A binder for this site on a MarR family winged helix-turn-helix transcriptional regulator from Micrococcales faces a mixed chemical problem. Acidic, basic and histidine side chains lie among nonpolar patches on helices and strands, so covering the greasy surface also means finding partners for polar groups that lose their water.

Target sequence: MNTTDLEALRFVIAHELAESPVTPLQLARHLEISGASTSKLLDRLTASGHLARAPHPHDGRSRIVVATEHAHAQVRERLRGMHERMLEIAHDVPPSARTAAICFLDAMAEQLETEAAPERLTPPAP

Starting antibody Fv: VH: QVQLQQSGPEVVKPGASVKMSCKASGYTFTTYAIHWVRQKPGQGLDWIGYIFTSDSPTDYDEKFKGKATLTSDTSTSTAYMELSSLRSEDTAVYYCARSNSYSYGYLFLDYWGQGTLVTVSS VL: DIVMTQSPDSLAVSLGERVTMNCKSSQSLFDFYFFADLLAWYQQKPGQSPKLLIYWASKRASGVPDRFSGSGSGTDFTLTISSVQAEDVAVYYCQQAVNGYTFGGGTKLEIK

Predicted structure:
């Protein structure tokens, strides 16, 4: 899986977690590649079991791109390793510095929430 | 719409193997995993594992490694589970299940097959 | 390994009563990737396959009556039936999805 493939997967997963459908056109725009290159990328990632095509929920003639359960499991596991390393960093903060660090992180998190408040992840009705 | 139709009951001797099927319809088979769950008589639910159809990504609970083998056939939209070296304590109903269609499916098993009863008797 | 403990093992109530049952996990079920508690509740009526009731600790699955609600976070979770009906006779299972897929031992609900 090359760098463009990984970015495509990241983009699709991020939008799924925000409950925002991704079309092949949106993916092509994001990756800054042609429609033909997008189609080849989608074929490759479908064959590897990472992406699939599904009907658009509001336009039955068009298709969206979704990540498979396999893709979600792989990405989640990769992020778990990074989370564990970040916890080790946090445990190394001296007790005397923890209040200041908490205040800093709370302020940064509040700023990010006002700019990009993600919707709660909810599966669509069957 | 979404349906998981399982193969019929099996009666086998100790030491034998069985292979059961789970035929899916009403959705794009390759988008979601098929999970397998055991329920012994009068007991709770034990997760066995799941299978995807591409590049054969599978995962098993530790106690079923070497006992269960999961395969699938995308041309027929059918998942299979083979249980080997059966003992009387393997007598159970075995379910296949699929996750929710639009969310991150291995979390919630919202479509279940009717179950396959496997009876191991001497 | 995450251990799931349900209580009580069984209970018997009258029609129309409020029922609560509990599920405890040995580790927090909050997941940063999904930003949710990865806990589900299933109902299994006699002779039937399990049916998903609640996902992400508190979300009702499609077609599930309003009398079913889930609550809790972290390691302690509760399923509540606000007014028990005859068709609610079942075993109820919780399930975690943080690491593997582990079910609790179940809580059997009966009508006395």
């Amino acid at each position: 899986m090359n760098t463009t493939d990984l970015e495509a997967l990241r983009f699709v997963i991020a939008h799924e977690l925000a409950e925002s459908p991704v079309t092949p056109l949106q993916l092509a725009r994001h990756l800054e590649i042609s429609g033909a290159s997008t189609s080849k990328l989608l074929d490759r990632l479908t064959a590897s079991g990472h992406l699939a095509r599904a009907p658009h929920p509001h336009d039955g003639r068009s298709r969206i791109v979704v990540a498979t359960e396999h893709a979600h499991a792989q990405v989640r596991e990769r992020l778990r390793g990074m989370h564990e390393r970040m916890l080790e960093i946090a445990h190394d903060v001296p007790p005397s510095a923890r209040t200041a660090a908490i205040c800093f992180l709370d302020a940064m998190a509040e700023q990010l929430e006002t700019e990009a408040a993600p919707e709660r992840l909810t599966p669509p009705a069957p | 719409q979404v349906q998981l139709q399982q193969s019929g009951p099996e009666v086998v001797k100790p030491g034998a193997s069985v292979k059961m099927s789970c035929k899916a319809s009403g959705y794009t088979f390759t988008t979601y995993a098929i999970h397998w769950v055991r329920q012994k008589p009068g007991q709770g639910l034990d997760w066995i594992g799941y299978i995807f159809t591409s590049d054969s990504p599978t995962d098993y609970d530790e106690k079923f490694k070497g006992k269960a083998t999961l395969t699938s056939d995308t041309s027929t939209s059918t998942a299979y589970m083979e249980l080997s070296s059966l003992r009387s304590e393997d007598t159970a109903v075995y379910y296949c299940a699929r996750s929710n269609s639009y969310s991150y499916g291995y979390l919630f098993l919202d479509y279940w097959g009717q179950g396959t009863l496997v009876t191991v008797s001497s | 390994d995450i251990v799931m403990t349900q209580s009580p093992d069984s209970l018997a109530v009258s029609l129309g009563e409020r029922v609560t049952m509990n599920c405890k996990s040995s580790q927090s079920l909050f997941d940063f990737y999904f930003f949710a508690d990865l806990l589900a509740w299933y109902q299994q009526k006699p002779g039937q396959s399990p049916k998903l009731l609640i996902y992400w600790a508190s979300k009702r699955a499609s077609g599930v009556p309003d009398r079913f609600s889930g609550s809790g976070s972290g390691t302690d979770f509760t399923l509540t039936i606000s007014s028990v009906q005859a068709e609610d006779v079942a075993v109820y299972y919780c399930q975690q999805a943080v690491n593997g897929y582990t079910f609790g031992g179940g809580t059997k609900l009966e009508i006395k």

All structures and binding outcomes here come from computation, not measurement. Residues are numbered sequentially along each chain, and those of the binder are marked heavy or light. Each round is compared with the parent sequence, the best design up to that point.

Which word describes the predicted binding consequence of heavy G105D/light L38Y? Decline, and a large one. In the parent sequence, heavy Gly105 in CDR-H3 has no persistent target contact, and light Leu38 in CDR-L1 only grazes target Arg76. The variant cannot be placed reliably on the target. Either larger side chain might crowd the binding loops, but the contacts do not reveal the cause, and neither replacement is kept.

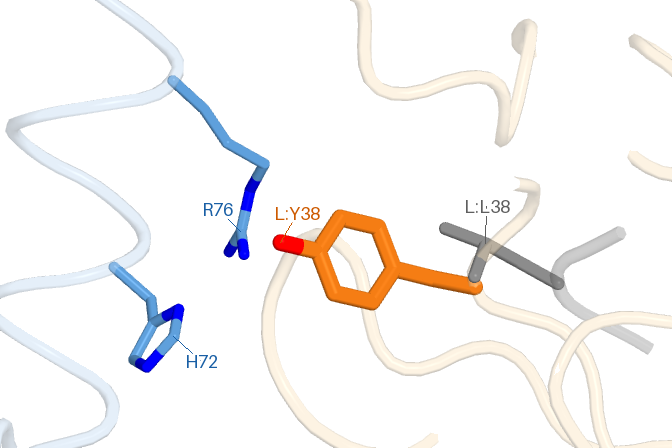
Light L38Y is shown near target His72 and Arg76, with the old side chain gray, the new one orange and target residues blue. These views use one predicted model apiece and draw its polar contacts as dashes; the text goes by what most predictions agree on, which may be fewer bonds.

Is binding gained or reduced with heavy S54L/light Y33F? Greatly reduced, by prediction, leaving no dependable bound arrangement. Heavy Ser54 in CDR-H2 has no regular partner, whereas light Tyr33 in CDR-L1 lies against target Ile13, Leu17, His72, Val75, Arg76 and Leu79 and hydrogen-bonds to His72. Phenylalanine keeps the ring but lacks the hydroxyl, so losing that bond is a plausible cause, although the new leucine may contribute. The parent sequence stands.

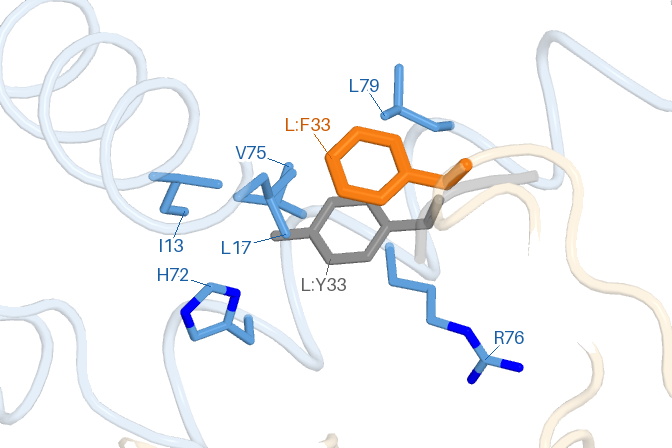
Light Y33F is overlaid on the parent's pose among target Ile13, Leu17, His72, Val75, Arg76 and Leu79.

What does heavy A33V/light Y33L do to binding? It is predicted to impair it severely, and no trustworthy complex emerges. Heavy Ala33 in CDR-H1 hydrogen-bonds through its backbone to target Glu69, an approach that a branched valine might obstruct. Leucine at light position 33 stays nonpolar but gives up both the flat ring and the hydroxyl. Either change could be responsible, and both are dropped.

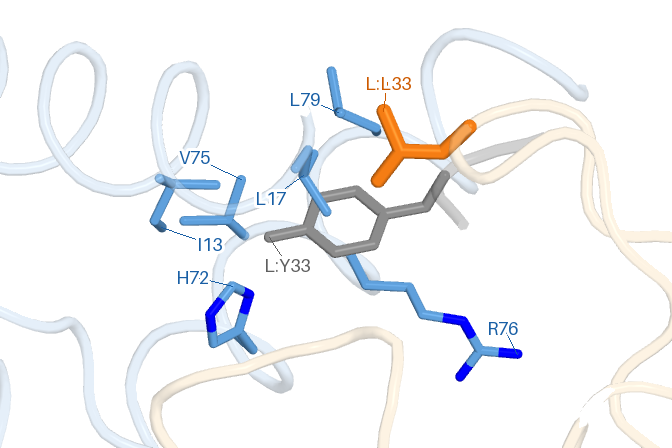
Light Y33L is superimposed on the parent's pose beside target Ile13, Leu17, His72, Val75, Arg76 and Leu79.

Does heavy T30I/T31I affect how the antibody binds the target? It seems to: predicted binding improves. In CDR-H1, heavy Thr30 has no lasting contact and heavy Thr31 rests on target Ala52. Both isoleucines reach that alanine, and heavy Ile31 adds packing on target Val66 and a backbone-to-backbone hydrogen bond with target Glu69. Nearby, heavy Phe52 gains target Ala73, and heavy Ser54 gains target Gly49 and Thr68. Isoleucine keeps threonine's branching while trading the hydroxyl for hydrocarbon, which probably suits these nonpolar strand residues. The pair enters the parent sequence.

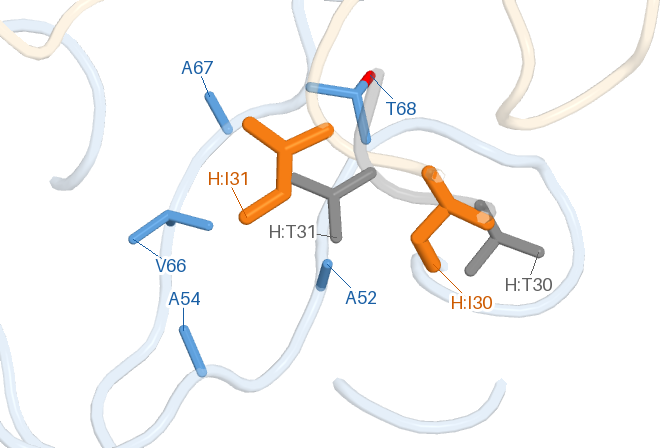
Heavy T30I/T31I is shown with target Ala52, Ala54, Val66, Ala67 and Thr68.

How would light F34Y/V98F change engagement with the target? It strengthens the modelled engagement. Light Phe34 in CDR-L1 leans on target Arg76 in the parent sequence, and tyrosine reaches target Leu17 as well. In CDR-L3, the backbone of light Val98 hydrogen-bonds to target Arg76, while that of phenylalanine also engages target Arg80, suggesting an effect on loop position.

Farther off, heavy Tyr102 gains packing on target Ala54 and a hydrogen bond to the target Pro55 backbone, and heavy Ser103 meets target Pro57. Heavy Ile30, Ser54 and Asp55 release target Ala52, Thr68 and His70, respectively. The benefit may come from this broad resettling and cannot be assigned to one replacement. Both are carried forward.

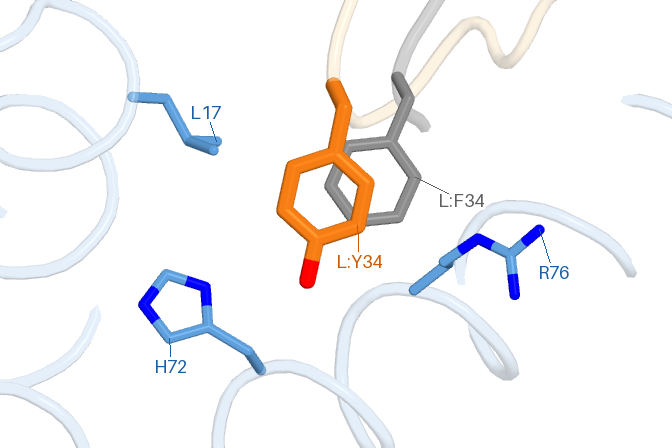
Light F34Y is shown beside target Leu17, His72 and Arg76.

Which word sums up the predicted effect of heavy Y104K/light D37N on binding? Decline. Neither heavy Tyr104 in CDR-H3 nor light Asp37 in CDR-L1 holds the target steadily. The new lysine merely brushes target Glu19, and the asparagine finds no partner. Meanwhile, heavy Tyr102 and Ser103 lose their packing on target Ala54 and Pro57, so the original residues may help shape the loops. The parent sequence is retained.

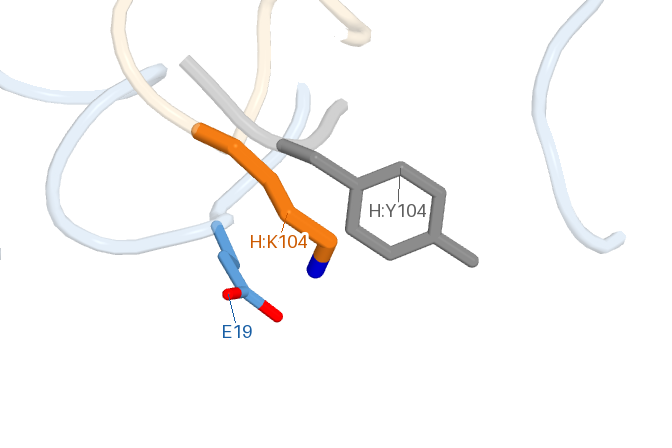
Heavy Y104K is shown near target Glu19.

Is binding gained or reduced with heavy D55N/light F32L? Neither; it is predicted to stay about the same. Heavy Asp55 in CDR-H2 has no stable contact, while asparagine hydrogen-bonds to target His70. In CDR-L1, leucine rests on target His83 as light Phe32 does, suggesting that a ring is dispensable there. The added bond brings no evident net benefit, and the pair is not adopted.

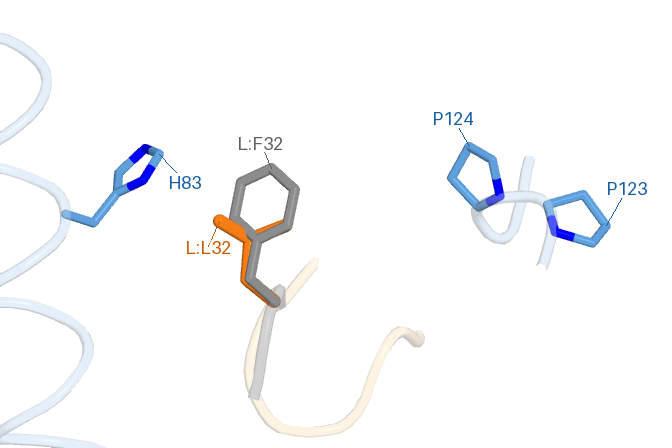
Light F32L is shown with target His83, Pro123 and Pro124.

What does heavy L109F/light F32L do to binding? It leaves computed binding essentially unchanged. Heavy position 109 in CDR-H3 makes no sustained contact with either side chain. Light Leu32 keeps target His83 and adds Leu87. Elsewhere, heavy His35 gains a hydrogen bond to target Glu69 as heavy Leu107 loses one, and heavy Phe52 shifts from target Glu69 and Ala73 to Gly49 and Thr68. These exchanges may cancel out, and the parent sequence stays.

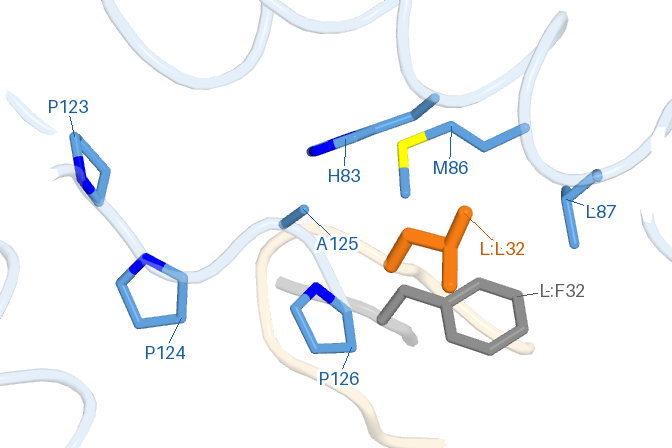
Light F32L is shown with target His83, Met86, Leu87, Pro123, Pro124, Ala125 and Pro126.

Does heavy Y32G/F52L affect how the antibody binds? It seems to: predicted binding weakens. Heavy position 32 in CDR-H1 only skims target Glu69, before and after. Heavy Phe52 in CDR-H2 covers target Glu69, His70 and Ala73, but leucine misses the alanine. Although heavy Ile30 and Ser54 gain contacts, CDR-H3 loses its packing on target Ala54 and Pro57 and the bond from heavy Tyr106 to the target Ala67 backbone. Removing both rings may loosen the heavy loops, and the replacements are discarded.

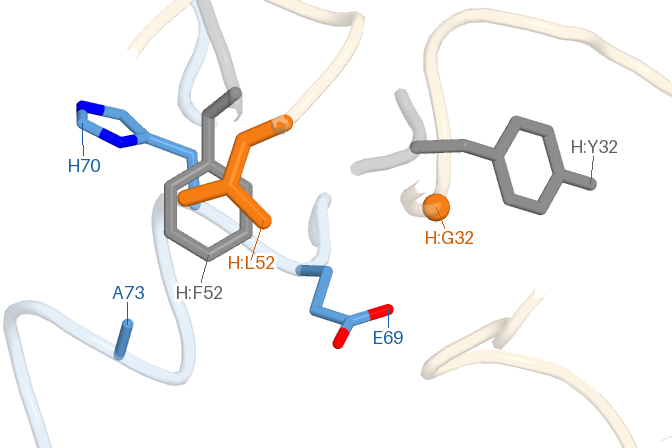
Heavy Y32G/F52L is shown with target Glu69, His70 and Ala73.

How would heavy F52G/light Y34R change engagement with the target? It sharply weakens predicted engagement, with no credible placement of the variant. Glycine removes the heavy-chain ring covering target Glu69, His70 and Ala73. Arginine puts a positive charge where light Tyr34 meets target Leu17 and the likewise positive Arg76. Lost packing and repulsion are both reasonable explanations, and neither replacement is retained.

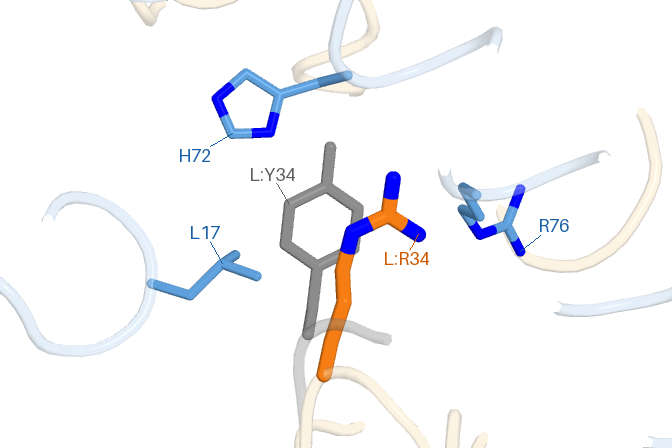
Light Y34R is laid over the parent's pose near target Leu17, His72 and Arg76.

What binding consequence is predicted for heavy P57K/L109F? None, or nearly so. Heavy Pro57 in CDR-H2 hardly reaches target His70, whereas lysine lies against it, and heavy Asp55 gains packing and a hydrogen bond there too. Heavy position 109 again has no steady partner. Extra contact with this histidine appears to bring little, and the parent sequence is unchanged.

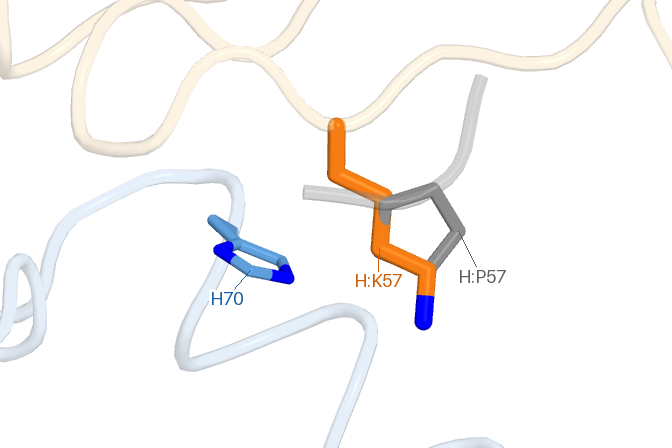
Heavy P57K is shown beside target His70.

Is binding gained or reduced with heavy I30L/light Y34E? Much reduced, in the prediction, and the variant's position on the target is uncertain. Heavy Ile30 makes only glancing contact with target Thr46 and Thr68, while light Tyr34 sits against target Leu17 and Arg76. Glutamate could in principle pair with the arginine, but it covers leucine poorly. Since variants with either charge here fare badly, the ring probably matters, though each carries another replacement. This pair is also set aside.

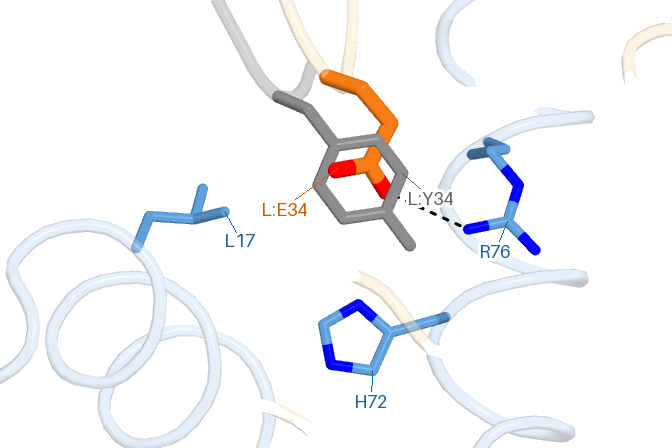
Light Y34E is shown with target Leu17, His72 and Arg76.

What does heavy I30T/S101G do to binding? It impairs modelled binding. Heavy position 30 remains at the fringe, near target Thr68, and heavy position 101 in CDR-H3 has no consistent contact as serine or glycine. Heavy Tyr106 gains packing on target Ala67, but its loop loses target Ala54 and Pro57, along with the backbone bond from heavy Leu107 to target Glu69. Glycine may make the loop too flexible, although the restored threonine could share responsibility. Neither is kept.

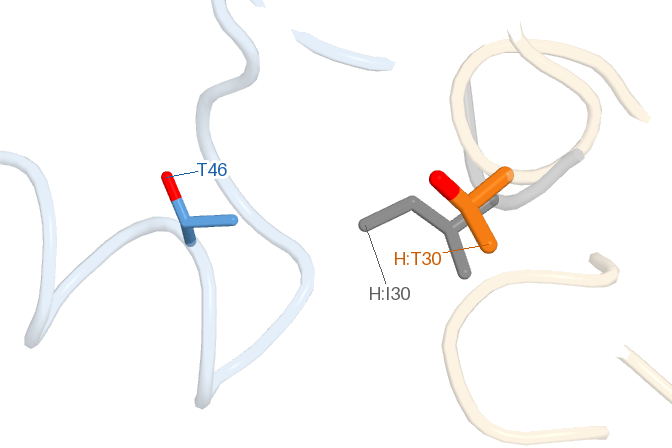
Heavy I30T is shown near target Thr46.

Does heavy S103A/L107N affect how the antibody binds? It appears to: computed binding weakens. In CDR-H3, heavy Ser103 rests on target Pro57, whereas alanine just grazes target Glu19. The backbone bond from heavy Leu107 to target Glu69 fades to a marginal contact with asparagine. Between them, heavy Tyr106 loses its bond to the target Ala67 backbone and its packing on Thr68 and His72. Gains at heavy Ile30, Ser54 and Asp55 apparently cannot compensate, so the parent sequence stands.

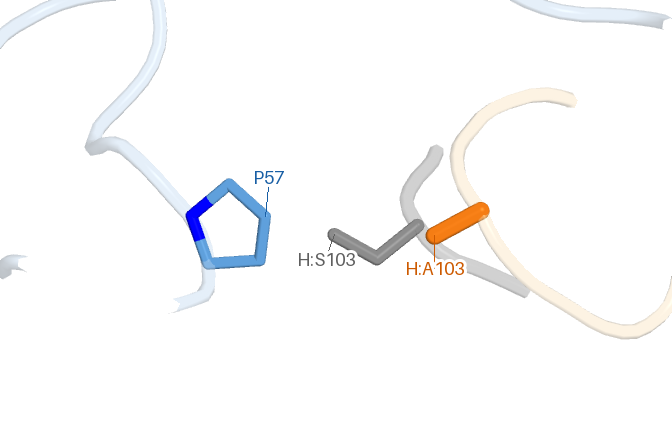
Heavy S103A is shown beside target Pro57.

The best design overall combines heavy T30I/T31I with light F34Y/V98F. It is predicted to bind far better than the starting antibody, with moderate confidence in the modelled interface.

Final sequence: VH: QVQLQQSGPEVVKPGASVKMSCKASGYTFIIYAIHWVRQKPGQGLDWIGYIFTSDSPTDYDEKFKGKATLTSDTSTSTAYMELSSLRSEDTAVYYCARSNSYSYGYLFLDYWGQGTLVTVSS VL: DIVMTQSPDSLAVSLGERVTMNCKSSQSLFDFYYFADLLAWYQQKPGQSPKLLIYWASKRASGVPDRFSGSGSGTDFTLTISSVQAEDVAVYYCQQAFNGYTFGGGTKLEIK

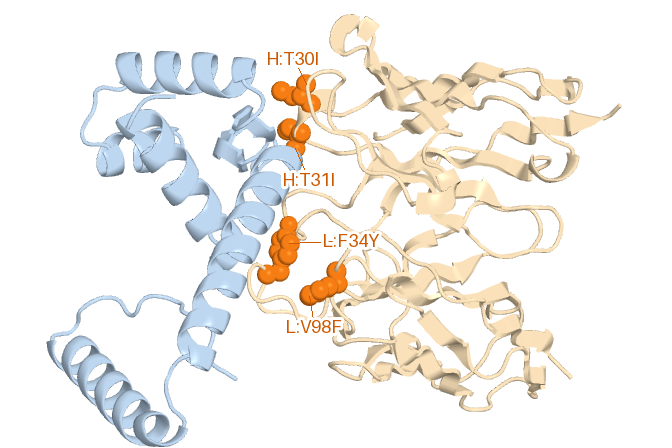
The whole final complex is shown with the target pale blue, the binder pale orange and side chains that differ from the start as orange spheres.

What, then, does this target want from a binder? The predictions favor hydrogen-bond partners around target Glu69, supplied by heavy Ser99 and the backbones of heavy Ile31, Ala33 and Leu107. They favor branched nonpolar side chains at heavy positions 30 and 31, the latter covering target Ala52 and Val66, and a ring at heavy position 52. Heavy Tyr102, Ser103 and Tyr106 hold the target's strands and adjoining loops. On the helices, the favored arrangement has light Tyr33 and Tyr34 against target Leu17 and Arg76, light Tyr33 bonded to target His72, light Asp31 in a salt bridge with target Arg76, and the light Phe98 backbone engaging target Arg76 and Arg80.

Light position 32 and heavy positions 55, 57 and 109 appear tolerant of the replacements tried. Because all replacements come in pairs, individual preferences remain inferences. With that caution, the predictions favor avoiding charge at light position 34, loss of tyrosine at light position 33, smaller side chains at heavy position 52, and changes that unsettle CDR-H3, even at residues that do not touch the target.